Mutating a nanobody against an ASCH domain-containing protein

The target is an ASCH domain-containing protein, or possibly one domain of it. Its binding site spans a helix, the loop that follows and neighbouring strands. All structures and outcomes here are computed predictions, and none comes from an experiment.

Target sequence: MADLHLALKGEYFDAIKAGTKTEEYRLCTPYWMKRLASPFGLYDRIVLTRGYPHHDDADRRLVLPWQGYTIKQITHPHFGPDPVTVYAIGVRIDDMGHR

Starting nanobody: QVQLQESGGGLVQPGSSLRLSCAASGFNLGNYMMAWVRQAPGKGPEWVSSILPGFSKIWYATSVKGRFSISRDNPSKTLYLQMNSLRPEDSAVYYCARLGSEDDTEGKPYRGQGTQVTVSS

Modelled complex:
């Protein structure tokens, strides 16, 4: 079983846990291409942490099934006026399994 | 039915060039992130290069940057990998992959059977 681990700033972690944030962005860089651009099904789960907690701090950890990603162009003031390309990684808490 | 078929591999000496081809069918090649990924015996898969939808962005692994070039030709539905200055560590099965889906429940990646590249003196 392989897990993708993402450390998040507190406000983003809290929003995912509350269900109000459903995607987490990572820039399309060689680092993320190595981890995501594969046809071999690399992950079963995604593990989100609120910062870098000690190993037994379960309140700062959220484990979700792997939900894939889409590719988006976004603009952010801290990157200037030009769009950047991101992996939009799915982080929905309970949406995919309820009907 | 999505199909990908790689070709163009072979046994070559160090310093040689090869061009790999990937014939695609069942989808619009230009609308997907496409990648080359390679796997040597007993090793995990290694990402080589990606080309994003719309032809605007291309990335390479550090180990191949400056030697390999990815491209695609949408009319012929073919993805290419030009490999120059080949080294023994480039020996692997090379896979063409269609990646990137908006639907997580149906977002399985696709690949072909691969084409063997062997660089040996």
């Amino acid at each position: 079983m392989a897990d993708l681990h993402l450390a998040l700033k507190g406000e983003y972690f809290d929003a995912i846990k509350a269900g109000t944030k459903t995607e987490e962005y990572r820039l399309c860089t060689p680092y993320w291409m190595k981890r995501l651009a594969s046809p071999f099904g690399l992950y079963d789960r995604i593990v989100l942490t609120r910062g870098y907690p000690h190993h037994d701090d379960a309140d700062r950890r959220l484990v979700l099934p792997w939900q894939g990603y889409t590719i988006k162009q976004i603009t952010h003031p801290h990157f200037g006026p030009d769009p950047v390309t991101v992996y939009a990684i799915g982080v929905r808490i309970d949406d995919m399994g309820h009907r | 039915q999505v199909q990908l078929q790689e070709s163009g591999g072979g046994l070559v000496q160090p310093g040689s060039s090869l061009r790999l081809s990937c014939a695609a069918s069942g989808f619009n090649l230009g609308n997907y992130m496409m990648a080359w990924v390679r796997q040597a015996p007993g090793k995990g898969p290694e990402w080589v290069s990606s080309i994003l939808p719309g032809f605007s962005k291309i990335w390479y692994a550090t180990s191949v940057k400056g030697r390999f070039s990815i491209s695609r030709d949408n009319p012929s539905k073919t993805l290419y990998l030009q490999m120059n200055s080949l080294r023994p560590e480039d020996s692997a099965v090379y896979y063409c992959a269609r990646l990137g889906s908006e639907d997580d429940t149906e977002g399985k990646p696709y690949r072909g059977q691969g084409t063997q590249v062997t660089v040996s003196s």

Residues are numbered sequentially along each chain, not by an antibody scheme. At the start, the binder's Val37, Pro45, Tyr95, Ala97, Pro109 and Arg111 gather around target Pro39 and Phe40. Binder Trp47, Ser50 and Trp59 meet the helix around target Met33, while the binder's own Met33 rests on target Ile71 and Tyr87. Each step mutates the reference, the best design so far, and is compared with it.

Step 1. Ala97→Met/Ser101→Thr/Thr105→Ser sharply decreases predicted affinity. No reliable complex emerges. Of these CDR3 residues, only Ala97 has a steady contact in the reference, against target Pro39. Methionine may be too large there, though its effect is not isolated.

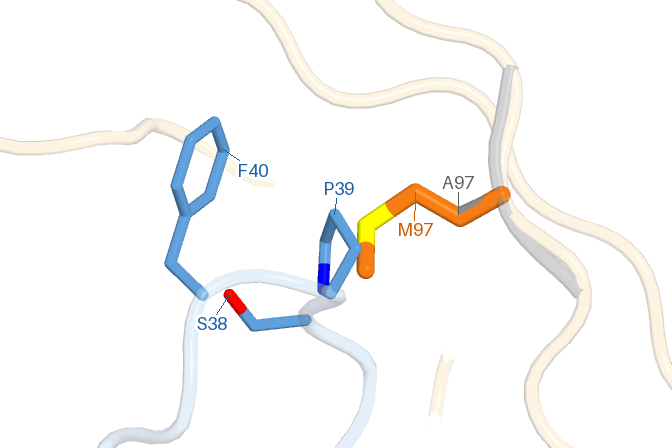
Ala97→Met is overlaid on the reference pose near target Ser38, Pro39 and Phe40, with the old side chain gray, the new one orange and target residues blue. In every panel, a dashed line is a polar contact in that particular model; some don't hold up in repeat predictions, and the text doesn't count them.

Step 2. Ser50→Tyr/Glu102→Ser/Asp104→Thr is expected to give a weaker binder. Tyrosine in CDR2 meets target Met33, as serine does, and the new CDR3 residues only graze the target's Tyr69–Ile71 strand. Nearby contacts shift, with binder Trp47 trading target Pro30 for Pro39, suggesting that the larger ring disturbs the fit.

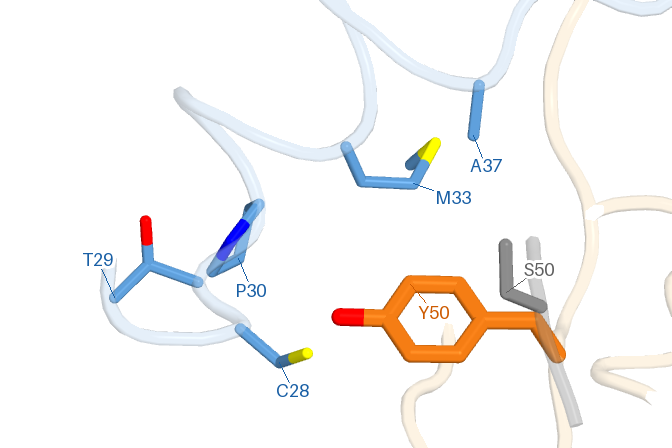
Ser50→Tyr is shown with target Cys28, Pro30, Met33 and Ala37.

Step 3. With Glu102→Pro/Gly107→Lys, predicted affinity increases, and the variant becomes the reference. Neither original CDR3 residue holds a steady contact. Lys107 now lies against target Gly68, Tyr69 and Thr70, while Pro102 brushes target Ile71. Lysine's long chain offers packing surface and proline may stiffen the loop, so either could contribute.

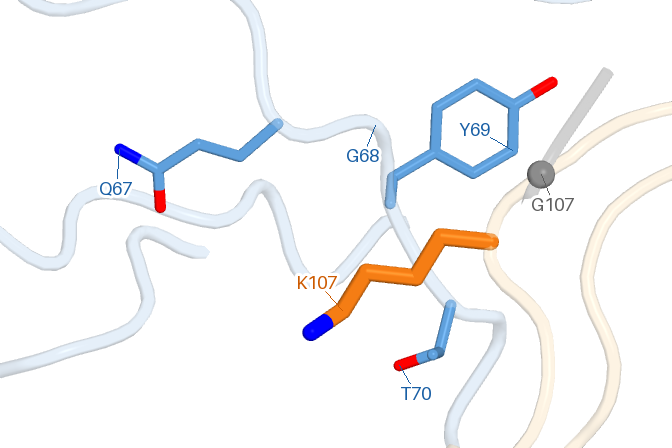
Gly107→Lys is shown with target Gln67, Gly68, Tyr69 and Thr70.

Step 4. Asp103→Thr/Asp104→Thr leaves predicted affinity about the same and is not kept. Both threonines only skim the target near Thr70. Elsewhere in CDR3, Ser101 and Lys107 gain backbone hydrogen bonds to target Ile71 and Trp66, and Thr105 meets target Tyr69. Lys107 loses its earlier packing, however, which may cancel the gains.

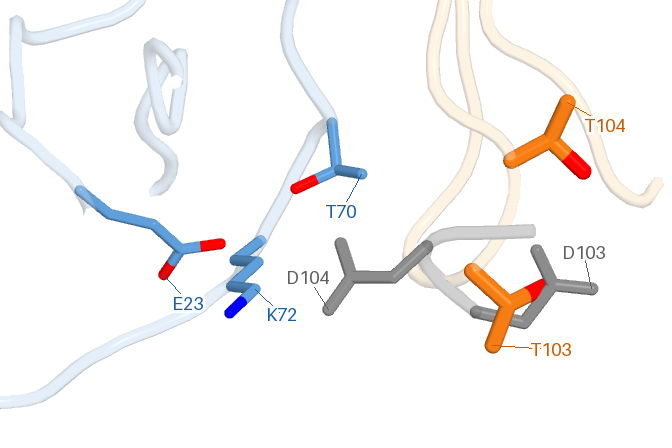
Asp103→Thr/Asp104→Thr is shown with target Glu23, Thr70 and Lys72.

Step 5. Asn28→Thr/Met33→Glu/Phe55→Asp is expected to make a much weaker binder. The variant cannot be placed with confidence. Of the three, only Met33 in CDR1 engages the reference interface, touching target Met33, Ile71 and Tyr87. Adding two negative charges together near a largely nonpolar surface may be costly, but no single mutation can be blamed.

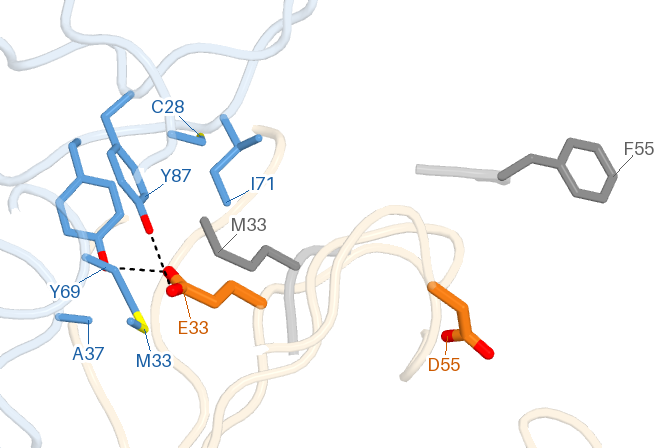
Binder Met33→Glu/Phe55→Asp is shown with target Cys28, Met33, Ile71 and Tyr87.

Step 6. Predicted affinity decreases steeply with Ser50→Arg/Pro53→Ser. The binding geometry becomes uncertain. In the reference, Ser50 sits against target Met33 and Pro53 has no lasting contact. A long, charged arginine may fit poorly against the helix, and losing proline may loosen CDR2.

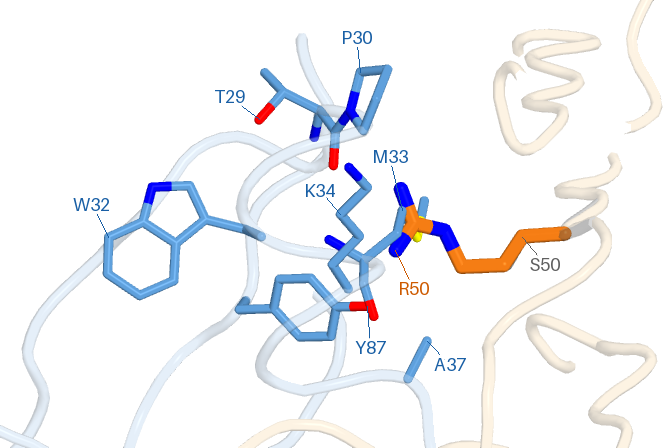
Ser50→Arg is overlaid on the reference pose near target Pro30, Trp32, Met33 and Lys34.

Step 7. Ser50→Gly/Ser56→Thr greatly decreases predicted affinity. Lacking a side chain, glycine nearly loses touch with target Met33, while binder position 56 has no steady contact before or after. Lost packing or a more flexible CDR2 could be responsible. A new backbone hydrogen bond between binder Ser101 and target Ile71 does not compensate.

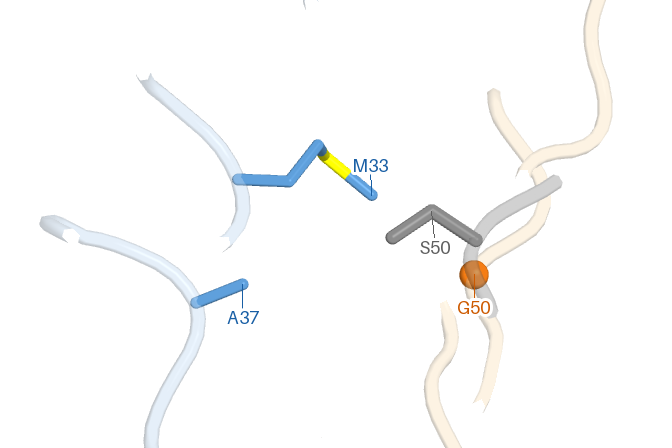
Ser50→Gly is shown with target Met33 and Ala37.

Step 8. Leu99→Val/Pro109→Gly is expected to yield a stronger binder and is carried forward. Val99 keeps leucine's contact with target Ala37, adds Ser38 and makes a backbone hydrogen bond to Tyr69. Gly109 gives up most of proline's contact with target Pro39. Binder Ser101 pairs with the backbone of target Ile71, and Thr105 replaces Lys107 against target Gly68 and Tyr69. The smaller residues may let CDR3 settle along the strand.

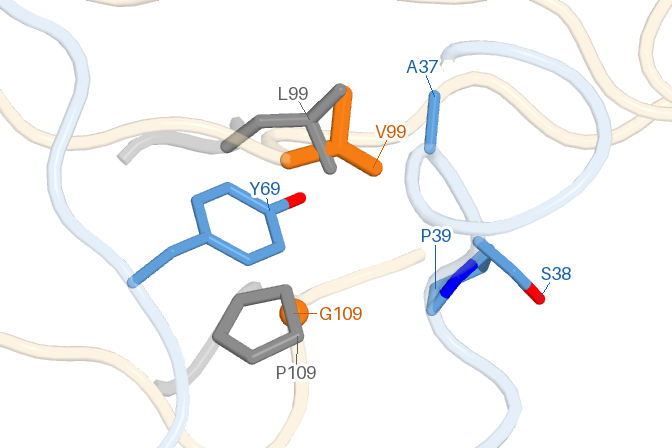
Leu99→Val/Pro109→Gly is shown with target Ala37, Ser38, Pro39 and Tyr69.

Step 9. Ser50→Trp/Trp59→Ser/Lys107→Met brings a large decrease in predicted affinity. With no dependable pose, only the old contacts offer clues. Tryptophan at binder position 50 may crowd target Met33, while removing Trp59 takes a broad ring off target Pro30 and Met33. The lysine that rests on target Gln67 is also replaced.

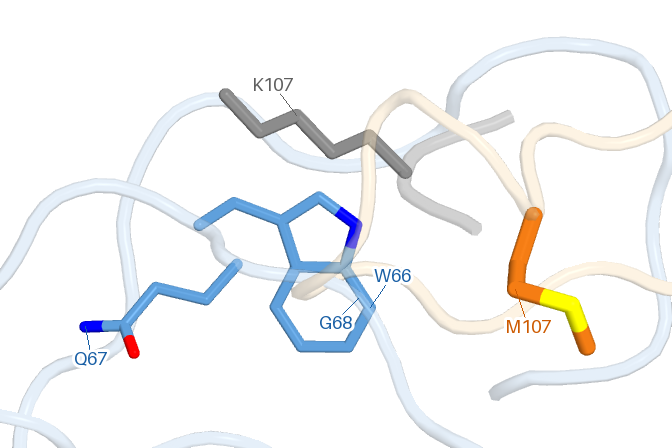
Lys107→Met is overlaid on the reference pose near target Trp66, Gln67 and Gly68.

Step 10. With Met33→Glu/Phe55→Ser/Asp104→Thr, the nanobody is expected to be a far weaker binder. Its placement is unresolved. In the reference, binder Met33 lies on target Ile71 and Tyr87, Phe55 has no steady partner and Asp104 is peripheral. These contacts do not reveal which mutation, or combination, is responsible.

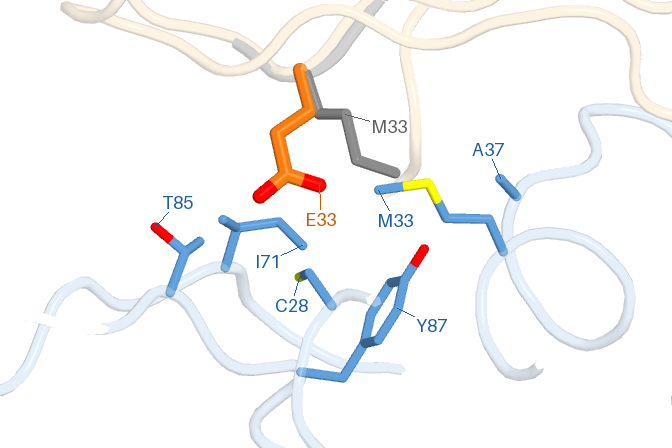
Binder Met33→Glu is overlaid on the reference pose near target Met33, Ile71, Thr85 and Tyr87.

Step 11. Ser101→Tyr/Tyr110→Phe decreases predicted affinity severely. Binder position 101 loses its backbone pairing with target Ile71, Val99 loses its bond to target Tyr69, and Thr105 leaves the strand. Binder position 110 only brushes target Pro39 with either ring, so the likelier cause is bulky Tyr101 displacing CDR3.

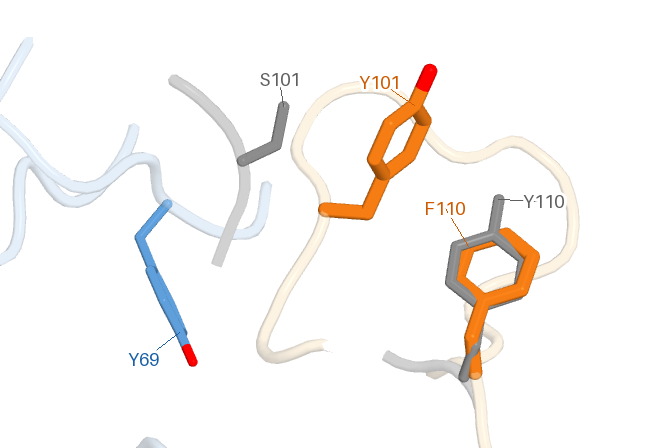
Ser101→Tyr/Tyr110→Phe is shown with target Tyr69, the old binder overlaid on the new pose.

Step 12. Phe55→Asn/Val99→Leu/Thr105→Asn is expected to produce a weaker binder. Leucine keeps target Ala37 but loses Ser38 and the bond to Tyr69. Asn105 lacks threonine's packing, Ser101 loses its backbone pairing, and binder position 55 remains out of contact. This partial reversal of step 8 suggests that compact, branched valine suits position 99.

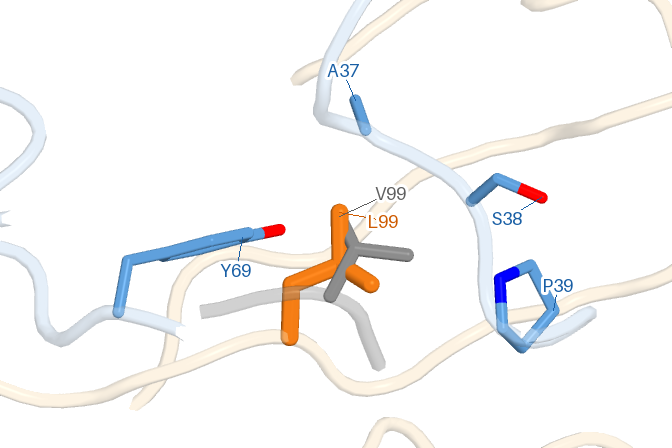
Val99→Leu is shown with target Ala37, Ser38, Pro39 and Tyr69.

Step 13. For Leu52→Ser/Val99→Trp, predicted affinity decreases greatly. Tryptophan reaches further than valine, adding target Leu36, Ile71 and Tyr87, yet the backbone bonds from binder positions 99 and 101 disappear. Ser52 also loses leucine's contact with target Thr85. The ring may wedge CDR3 away from the strand even as it adds packing.

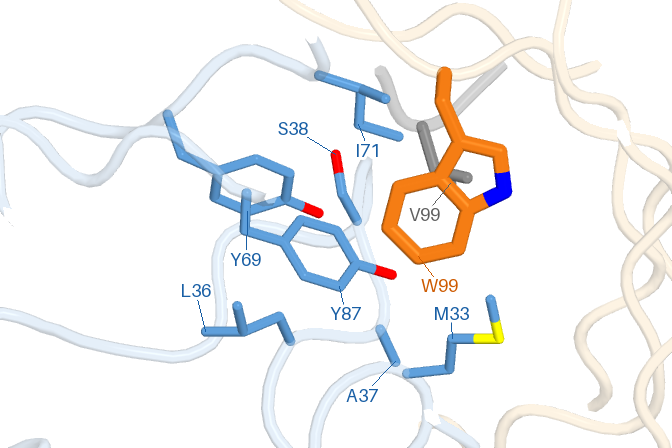
Val99→Trp is shown with target Leu36, Ala37, Ser38, Tyr69, Ile71 and Tyr87.

Step 14. Glu106→Trp/Lys107→Val is expected to give a much weaker binder. Trp106 spreads over a target patch that includes Gln67, Tyr69 and Arg92, and hydrogen-bonds to target Glu23. However, backbone pairing with target Tyr69 moves from binder position 106 to 107, and Thr105 loses its packing. This shift may cost more than the ring gains.

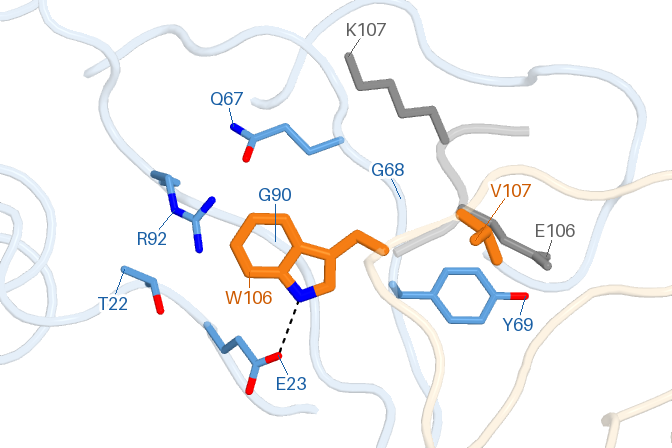
Glu106→Trp/Lys107→Val is shown with target Glu23, Gln67, Tyr69 and Arg92, the old binder overlaid on the new pose.

Step 15. Phe55→Gly/Glu106→Gln/Lys107→Asn decreases predicted affinity. Binder positions 106 and 107 lose their backbone bonds to target Tyr69 and Trp66, leaving Asn107 against target Gly68. Binder position 55 has no steady contact either way, but nearby Leu52 leaves target Thr85. Both loops appear less well seated.

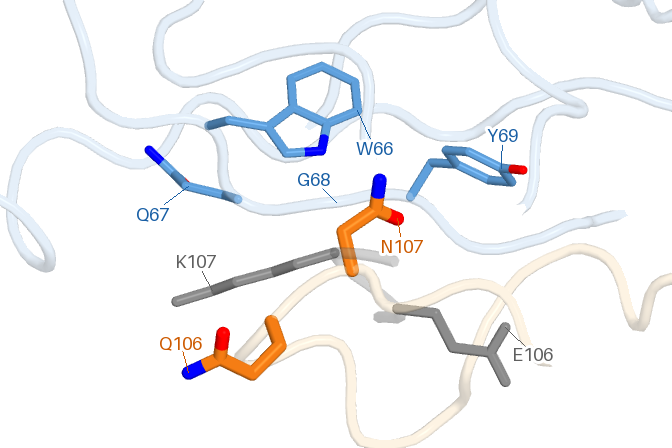
Glu106→Gln/Lys107→Asn is shown with target Trp66, Gln67, Gly68 and Tyr69.

Step 16. Met33→Glu/Asp103→Thr/Thr105→Tyr increases predicted affinity, giving a new reference. Where threonine meets target Gly68 and Tyr69, Tyr105 covers target Glu23, Tyr69, Thr70 and Gly90 and hydrogen-bonds to Glu23. Glu33 keeps methionine's packing against target Ile71 and Tyr87 and adds a hydrogen bond to Tyr87. Binder position 103 stays marginal. Combining packing with polar bonds plausibly helps, and the glutamate seen in steps 5 and 10 is tolerated in this combination.

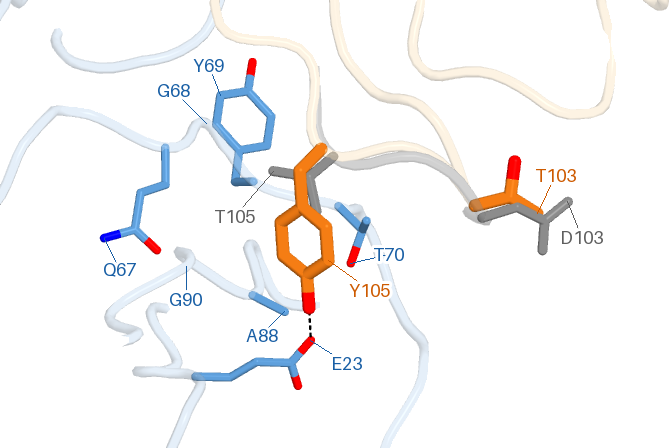
Asp103→Thr/Thr105→Tyr is shown with target Glu23, Tyr69, Thr70 and Gly90.

Step 17. With Val99→Trp/Tyr105→Ser/Lys108→His, a far weaker binder is expected. No trustworthy complex is obtained. Serine cannot span the surface that Tyr105 covers, and histidine replaces a lysine resting on target Phe40 and Gly41. Trp99 may also displace the loop, as proposed in step 13.

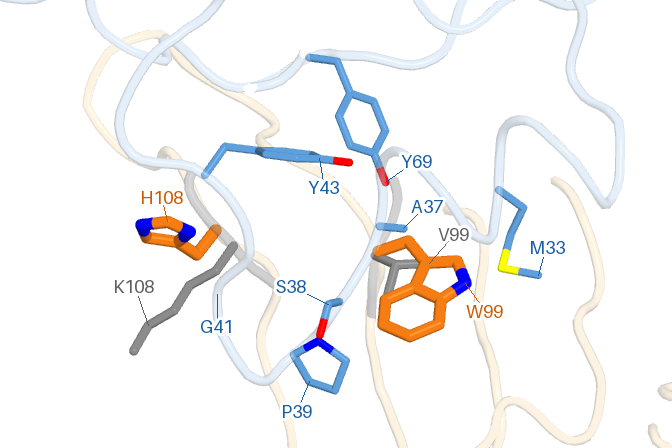
Val99→Trp/Lys108→His is shown with target Ala37, Ser38, Gly41 and Tyr69.

Step 18. Gly100→Ala/Glu106→Asp sharply decreases predicted affinity. The pose is uncertain, and the light reference contacts of these residues around target Tyr69 do not explain the loss. CDR3 may need a backbone shape that favors glycine, or the longer reach of glutamate.

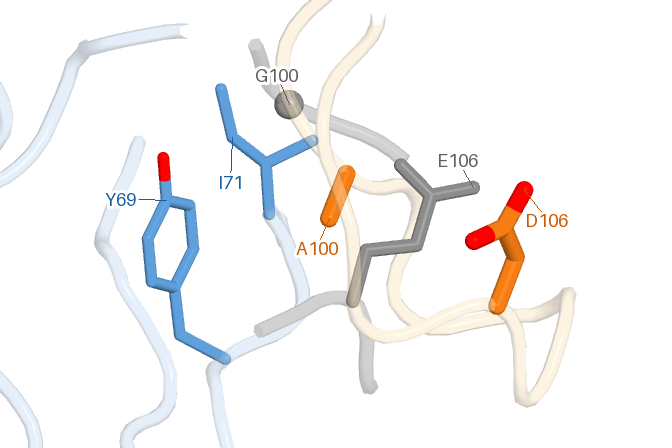
Gly100→Ala/Glu106→Asp is overlaid on the reference pose near target Tyr69 and Ile71.

The best design overall is the reference from step 16, which is expected to be a far stronger binder than the start and has a confidently predicted interface. It carries Met33→Glu/Leu99→Val/Glu102→Pro/Asp103→Thr/Thr105→Tyr/Gly107→Lys/Pro109→Gly, accumulated in steps 3, 8 and 16.

Final nanobody: QVQLQESGGGLVQPGSSLRLSCAASGFNLGNYEMAWVRQAPGKGPEWVSSILPGFSKIWYATSVKGRFSISRDNPSKTLYLQMNSLRPEDSAVYYCARVGSPTDYEKKGYRGQGTQVTVSS

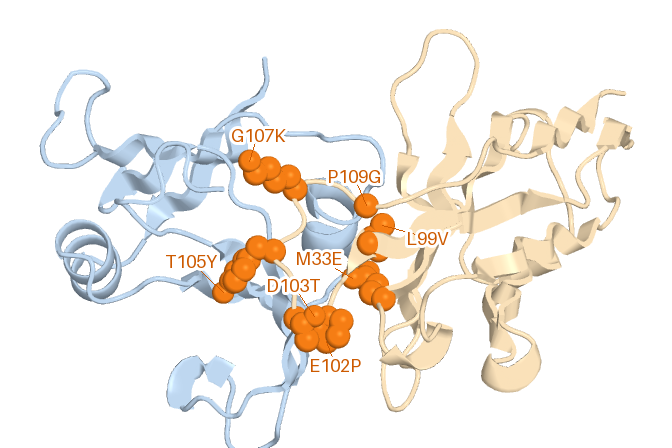
The final complex shows the target in pale blue, the binder in pale orange and side chains that differ from the start as orange spheres.

Against this target, the predictions favor a binder that covers two nonpolar patches. Binder Val37, Pro45, Tyr95, Arg111 and a small Ala97 enclose target Pro39 and Phe40. Aromatic Trp47 and Trp59, aliphatic Leu52 and a small Ser50 cover the helix around target Met33. Every variant replacing Ser50 has lower predicted affinity, though each carries other mutations too.

They also favor a CDR3 whose backbone hydrogen-bonds to target Ser38, Trp66, Tyr69 and Ile71, with compact residues at binder positions 99 to 101 and 109, and with Glu106 and Lys107 retained. Side chains that both pack and hydrogen-bond suit the adjoining surface: binder Tyr105 at target Glu23 and, depending on accompanying mutations, binder Glu33 at target Tyr87. Because the mutations come in groups, these preferences are inferences. The predictions argue against bulk at binder positions 50, 97, 99 and 101, against shrinking Leu52 or Trp59, and against large rings that add contact at the expense of CDR3's backbone pairing.